# Side-chain swaps in a minibinder for a Naegleria PRELI/MSF1 protein

A lone tryptophan on a loop is the most distinctive residue of this site on a PRELI/MSF1 domain-containing protein from Naegleria.

Target sequence: MTKHTCKKLVPLSKEEYWKLVFTDEFDNFTAPYLKFKKVEPETLPSDNPKIIKRKVKVYPDYEIPSALLWYLGQSEFHYEDHQEKDLENHTLKSVTIPPVHGDYLSISSLQYIEAVDEHSCYHVLETEIVCSAWGIGSLVESAICSGVDEGYNLLPKAVEAFIASKKSSPIVVGSNVDNAASVSTI

Starting minibinder, 87 residues: GRREDLKEFAREMMEFFKKIGDKELYERLAEILERLEKDPGADLDKMEEIAAEILVDLYEKGKTKGKEWKRMAFFFALGLIKVMMQR

The binder's helix 3 meets that tryptophan, Trp134, while helix 1 lies against target Ala67 and Tyr71, and helix 4 covers a largely hydrophobic surface. Every structure and every effect on binding described here comes from computation, not experiment. Each design adds swaps to the running best, which is initially the starting sequence.

## 1. V56A+K70T

Would you keep V56A+K70T or drop it? Drop it; predicted binding suffers badly.

In the running best, binder Val56 on helix 3 rests against target Leu139, and Lys70 on helix 4 hydrogen-bonds to target Ser146. Shorter side chains may fail to reach these partners, but the variant has no reliable bound structure in which to check.

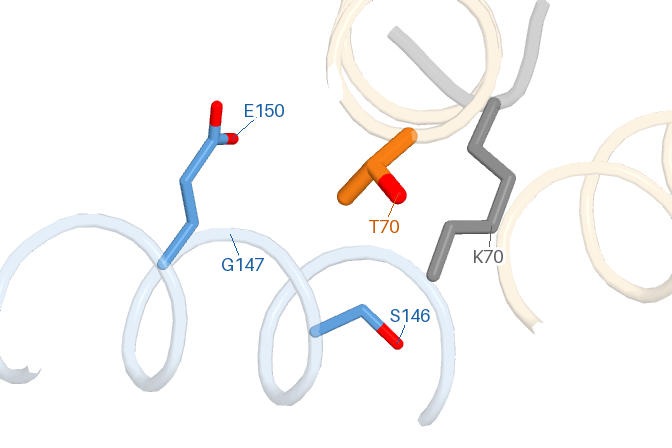
K70T beside target Ser146 and Glu150, with the old side chain gray, the new one orange and target residues blue. Only one of the repeated predictions is pictured each time, with dashes for its possible hydrogen bonds; the text follows the consensus of the predictions, so the two can differ.

## 2. K19E+I81V

What is the expected effect of K19E+I81V? It is expected to diminish binding greatly.

Binder Lys19 on helix 1 makes no lasting target contact, whereas Ile81 on helix 4 nestles among target Val100, Tyr104, Ala133 and Ile136. Valine may underfill that pocket, although the variant's placement is uncertain and the charge reversal could also matter.

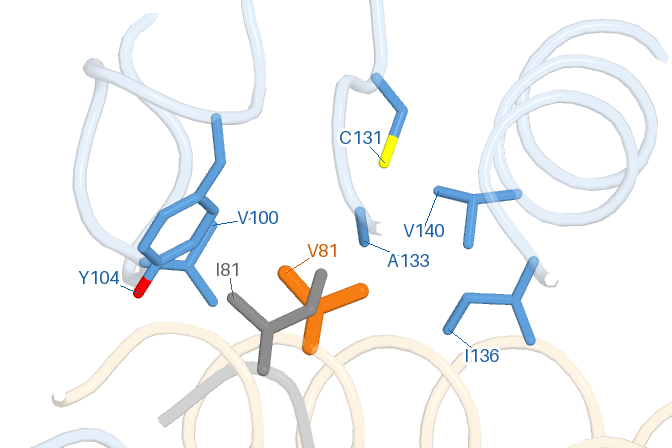
I81V among target Val100, Tyr104, Ala133 and Ile136.

## 3. Y59E+M84W

Would the binder bind better or worse after Y59E+M84W? Far worse, by prediction.

Binder Tyr59 on helix 3 covers target Leu139, Ser142 and Ala143, hydrogen-bonding to the backbone of the last two. Glutamate offers neither the ring nor its donor hydroxyl. On helix 4, tryptophan adds bulk where Met84 only grazes target Trp134. No dependable complex emerges, and either swap could be responsible.

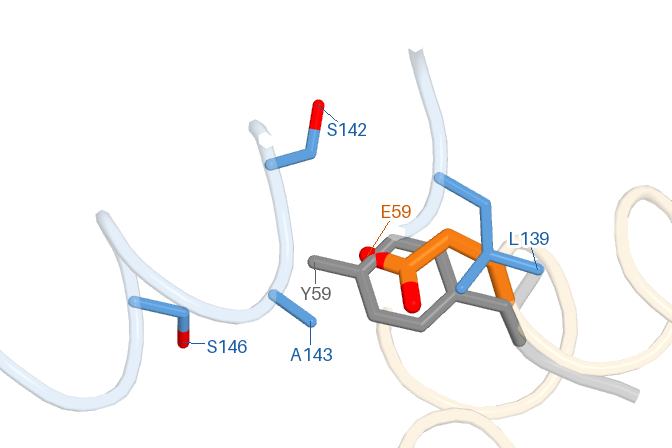
Y59E, laid onto the earlier design's pose, beside target Leu139, Ser142 and Ala143.

## 4. Y59I+K82Y

Is the interaction likely to be reinforced by Y59I+K82Y? No, it is predicted to be severely undermined.

Isoleucine keeps binder position 59 hydrophobic but lacks tyrosine's reach and hydroxyl. On helix 4, a rigid ring replaces the flexible Lys82 that lies against target Leu72 and Val100. Both could spoil the fit, though the new contacts cannot be modelled reliably.

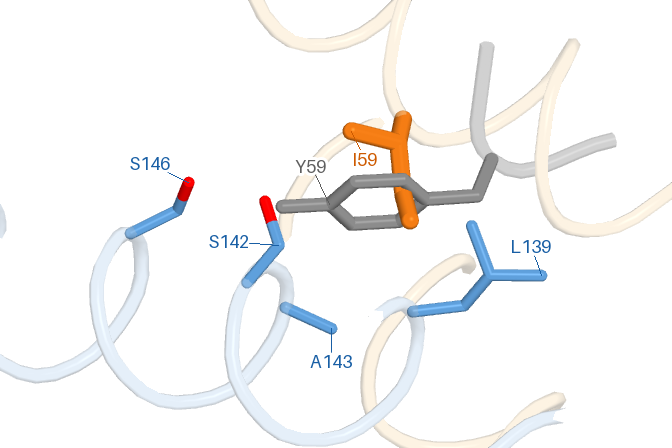
Y59I near target Leu139, Ser142 and Ala143.

## 5. R71E+L80N

Would you keep or drop R71E+L80N? Drop it; computed binding falls steeply.

On the binder's helix 4, Arg71 leans on target Tyr62 and Leu80 on target Ile136. The variant finds no convincing placement. Plausibly, glutamate is unwelcome near target Glu150, or polar asparagine is a poor partner for isoleucine.

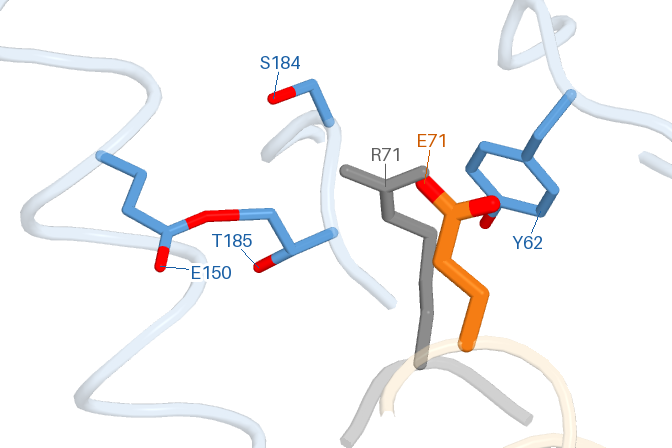
R71E with target Tyr62 and Glu150.

## 6. F74W+L78F

What should F74W+L78F do to binding? It is expected to weaken it sharply.

Both positions are on helix 4. Binder Phe74 fits against target Val140, Ala143, Ile144 and Ile186, and Leu78 touches target Val100. The swaps stay hydrophobic but add volume, so crowding is a reasonable guess in the absence of a trustworthy structure.

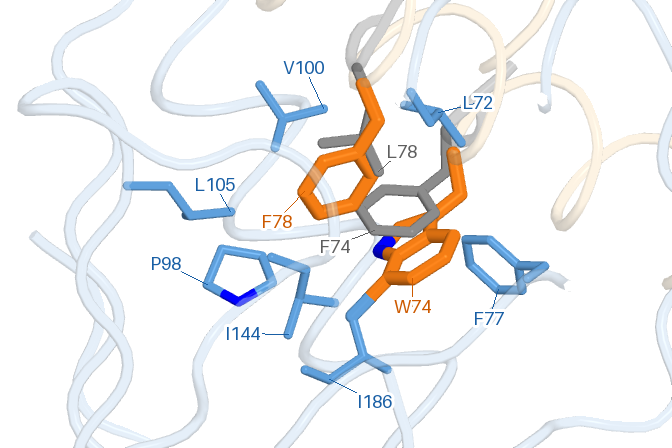
F74W+L78F among target Phe77, Val100, Ile144 and Ile186.

## 7. E12L+G79L

Is binding better or worse after E12L+G79L? Better, the prediction says, and this design becomes the running best.

On helix 1, binder Glu12 touches target Ala67, and leucine reaches target Tyr71 as well. On helix 4, Gly79 hardly meets target Leu68 and Leu72, while leucine settles against Leu68 and Tyr71. Added nonpolar contact may outweigh binder Val56 parting from target Leu139, but neither swap can be credited alone.

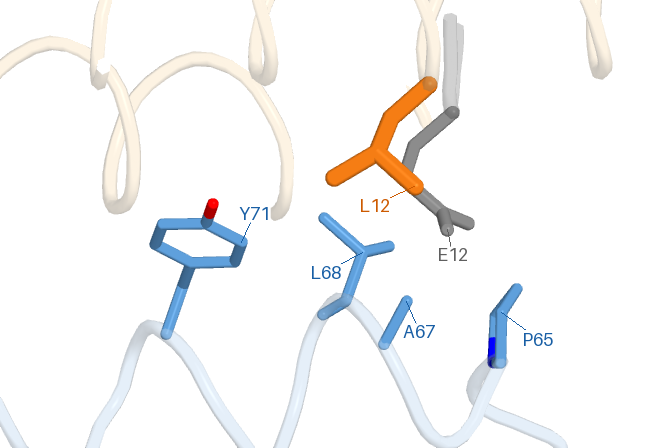
E12L beside target Ala67, Leu68 and Tyr71.

## 8. D5N+R71M

Is D5N+R71M likely to reinforce the interaction? No, the modelled interaction is much weaker.

Binder Asp5 on helix 1 now only brushes target Tyr71, and asparagine holds no steady contact. Binder Met71 still meets target Tyr62, as arginine does. Elsewhere, binder Leu12 and Phe76 lose target Ala67 and Leu68, respectively, although binder Glu8 and Lys67 gain polar contacts. Lost packing or arginine's missing charge may contribute, but the contacts do not clearly explain so large a fall.

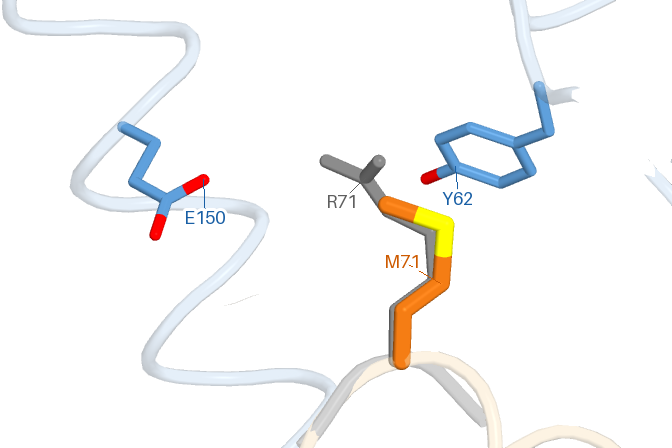
R71M next to target Tyr62 and Glu150.

## 9. F75S+L78E

Is F75S+L78E one to keep or to drop? Drop it; predicted binding is far poorer.

On helix 4, binder Phe75 sits among target Tyr62, Ile64 and Phe77, with Leu78 against target Val100. A small polar group and a negative charge probably suit this oily surface badly, and no credible bound arrangement results.

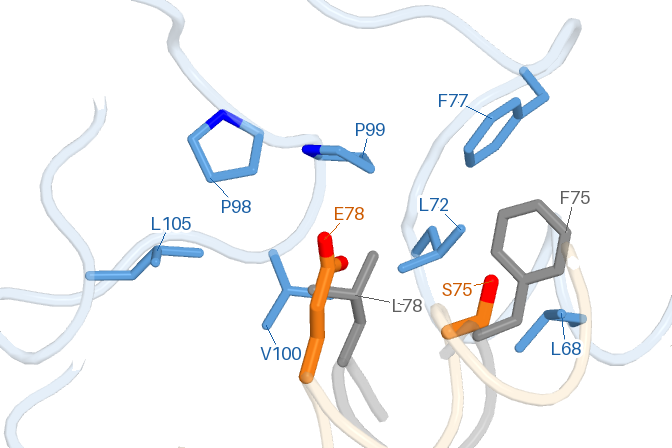
F75S+L78E near target Leu68, Phe77 and Val100.

## 10. Y59V+A77Y

What effect is expected from Y59V+A77Y? Binding is expected to diminish greatly.

Valine removes the ring and hydroxyl of binder Tyr59. Binder Ala77 on helix 4 lightly touches target Ile136, Leu139 and Val140, but light contact need not mean room for tyrosine. With the variant's position unresolved, lost packing and crowding both remain possible.

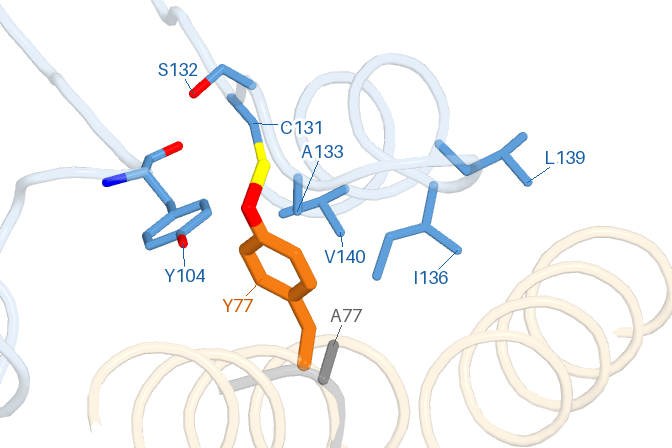
A77Y facing target Ile136, Leu139 and Val140.

## 11. A52Q+L55F

Would A52Q+L55F make the binder bind better or worse? Much worse, as modelled.

On helix 3, binder position 52 shifts its contact from target Gly135 to Ile136. Binder Leu55 touches target Ile136, and phenylalanine adds Leu139 and Val140. Other contacts form too, yet binder Glu49 leaves target Trp134, Lys67 leaves target Glu150, and Tyr59 loses its hydrogen bond to target Ala143. The extra bulk may push the helix out of a more favorable position.

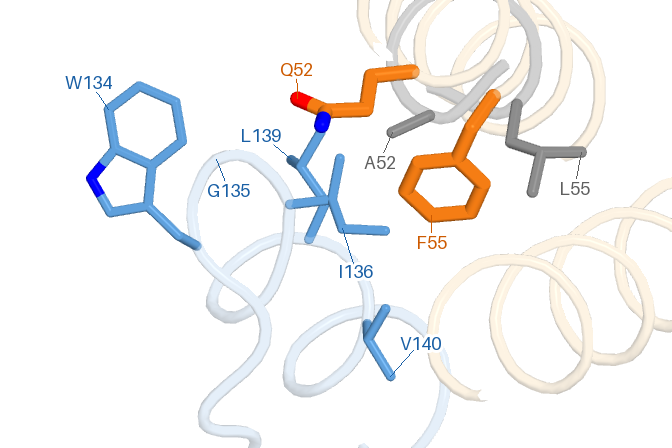
A52Q+L55F along target Gly135, Ile136, Leu139 and Val140.

## 12. E8N+F9L

Is the interaction likely to be reinforced by E8N+F9L? Yes, it is predicted to strengthen, and both swaps join the running best.

On helix 1, binder Asn8 keeps glutamate's packing against target Tyr71 and adds a hydrogen bond to it. Neither phenylalanine nor leucine at binder position 9 steadily touches the target, so any effect there is probably indirect. Binder Lys67 also gains a salt bridge to target Glu150 and Met72 reaches target Leu68, while Leu12 loses target Ala67. The benefit may be spread across the interface.

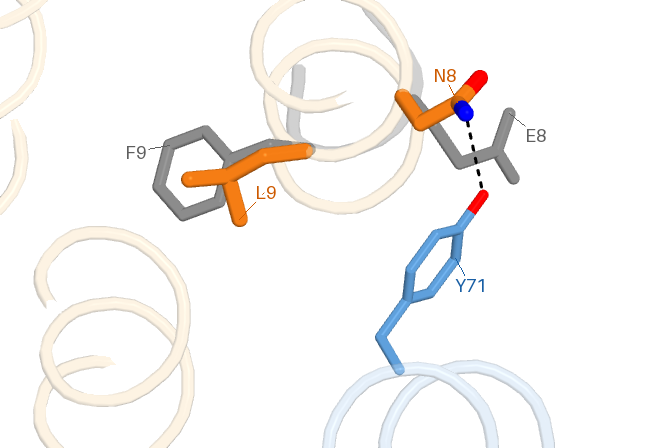
E8N+F9L with target Tyr71.

## 13. Y59K+K67H

Would you keep Y59K+K67H or drop it? Drop it; modelled binding suffers heavily.

Binder Lys59 still touches target Leu139 and hydrogen-bonds to Ser142, but lacks tyrosine's hold on Ala143. On helix 4, the shorter, mostly neutral His67 scarcely reaches target Glu150, and the salt bridge disappears. Either loss could account for the decline.

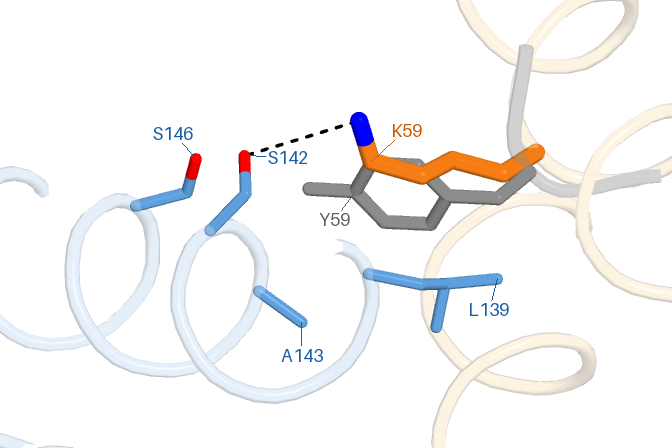
Y59K beside target Leu139, Ser142 and Ala143.

## 14. L79G+M85E

In short, what should L79G+M85E do to binding? It is expected to enhance it, making this design the running best.

On helix 4, binder Glu85 retains methionine's contacts with target His101 and Tyr104 and adds a hydrogen bond to the His101 backbone, a natural role for a carboxylate. Restoring Gly79 gives up leucine's packing against target Leu68, Tyr71 and Leu72, so that leucine appears dispensable. Target Tyr71 also trades binder Asn8 and Leu12 for packing and a hydrogen bond with binder Asp5. Each swap's share of the gain is unknown.

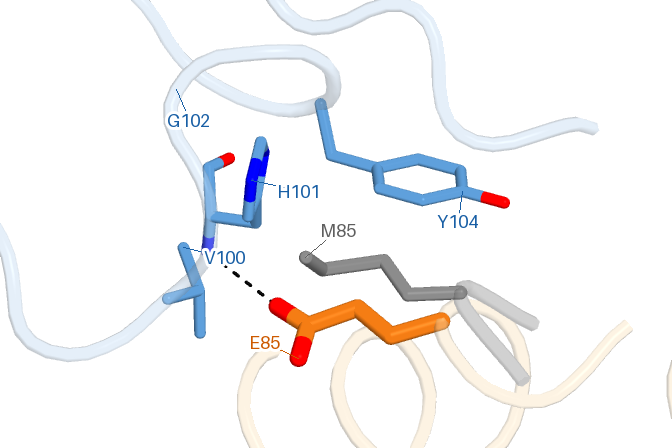
M85E near target His101 and Tyr104.

## 15. L12F+I81L

Would binding be better or worse with L12F+I81L? Worse, according to the prediction.

Binder Phe12 touches target Ala67 and Leu68, just as leucine does. Binder Leu81 keeps target Tyr104 and Ile136 but exchanges Val100 and Ala133 for Cys131. Together with the design containing I81V, this suggests that the pocket prefers isoleucine's size and branching, though neither design isolates the position.

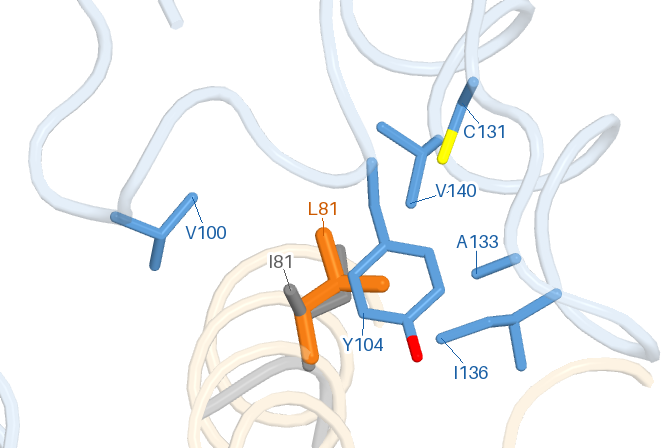
I81L among target Val100, Tyr104, Cys131 and Ile136.

## 16. A52F+A77L

Is A52F+A77L likely to reinforce the interaction? No, it is predicted to undermine it badly.

Binder Ala52 lies against target Gly135, and Ala77 skims target Ile136, Leu139 and Val140. The variant cannot be placed with confidence. As with the earlier enlargements at these positions, there may be too little room.

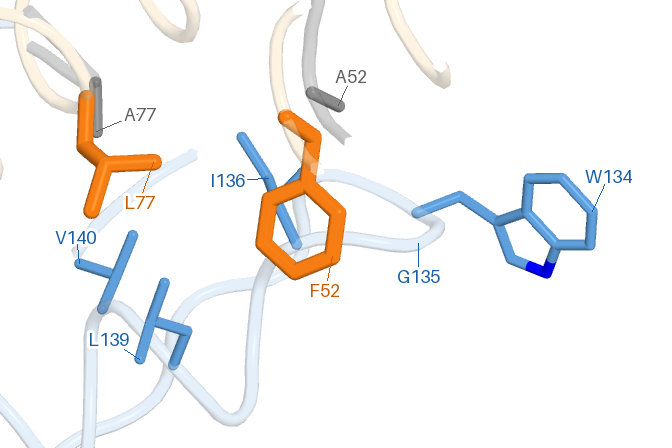
A52F+A77L beside target Gly135, Ile136, Leu139 and Val140.

## 17. E49M+K82Y

Would you keep or drop E49M+K82Y? Drop it; predicted binding suffers.

On helix 3, binder Met49 meets target Trp134 as glutamate does. Binder Tyr82 keeps lysine's contact with target Tyr71 but loses Leu72 and Val100. Binder Asp5 and Val83 also lose their hydrogen bonds to target Tyr71, so the new ring may disturb that neighborhood.

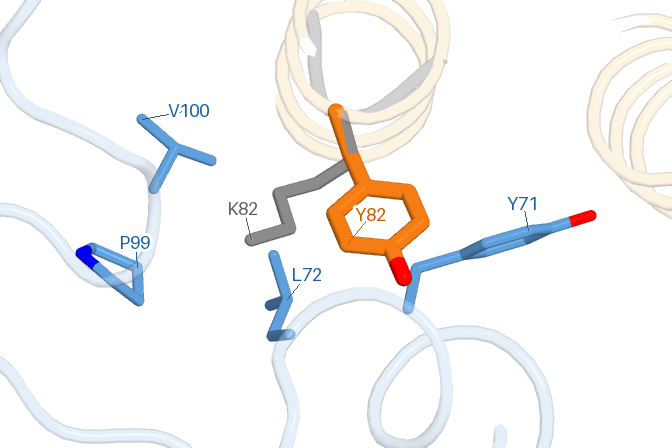
K82Y near target Tyr71, Leu72 and Val100.

## What this target wants from a binder

Design 14 is the overall best, with far better predicted binding than the start. It carries E8N+F9L+E12L+M85E, with position 79 back at glycine.

Final sequence: GRREDLKNLARLMMEFFKKIGDKELYERLAEILERLEKDPGADLDKMEEIAAEILVDLYEKGKTKGKEWKRMAFFFALGLIKVMEQR

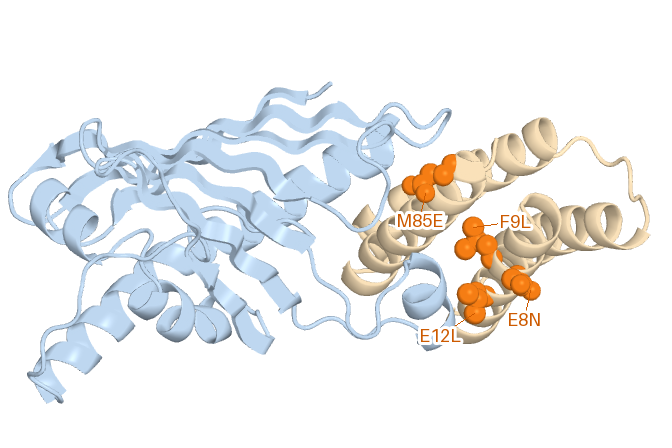
The whole final complex, with the target pale blue, the binder pale orange and side chains that differ from the start as orange spheres.

The predictions favor a closely fitted hydrophobic face on helix 4: Phe74 against target Val140 and Ile144, Phe75 and Leu78 against target Phe77, Leu80 against target Ile136, and Ile81 in the pocket by target Val100 and Tyr104. On helix 3 they favor Tyr59, whose ring covers a target helix while its hydroxyl can bond to the backbone.

Around this core, they favor side chains that combine reach with polarity: Lys67 for target Glu150, Arg71 for target Tyr62, Lys82 across target Leu72 and Val100, and Glu85 for the target His101 backbone. On helix 1, the preferred combination is Asn8, Leu9 and a nonpolar Leu12, with Asp5 hydrogen-bonding to target Tyr71.

They disfavor polar or oversized replacements in the core, anything bulky in place of binder Ala52 or Ala77, and the tested substitutes for binder Tyr59, Arg71, Ile81 and Lys82. Because every design pairs two swaps, these preferences for individual positions remain inferences.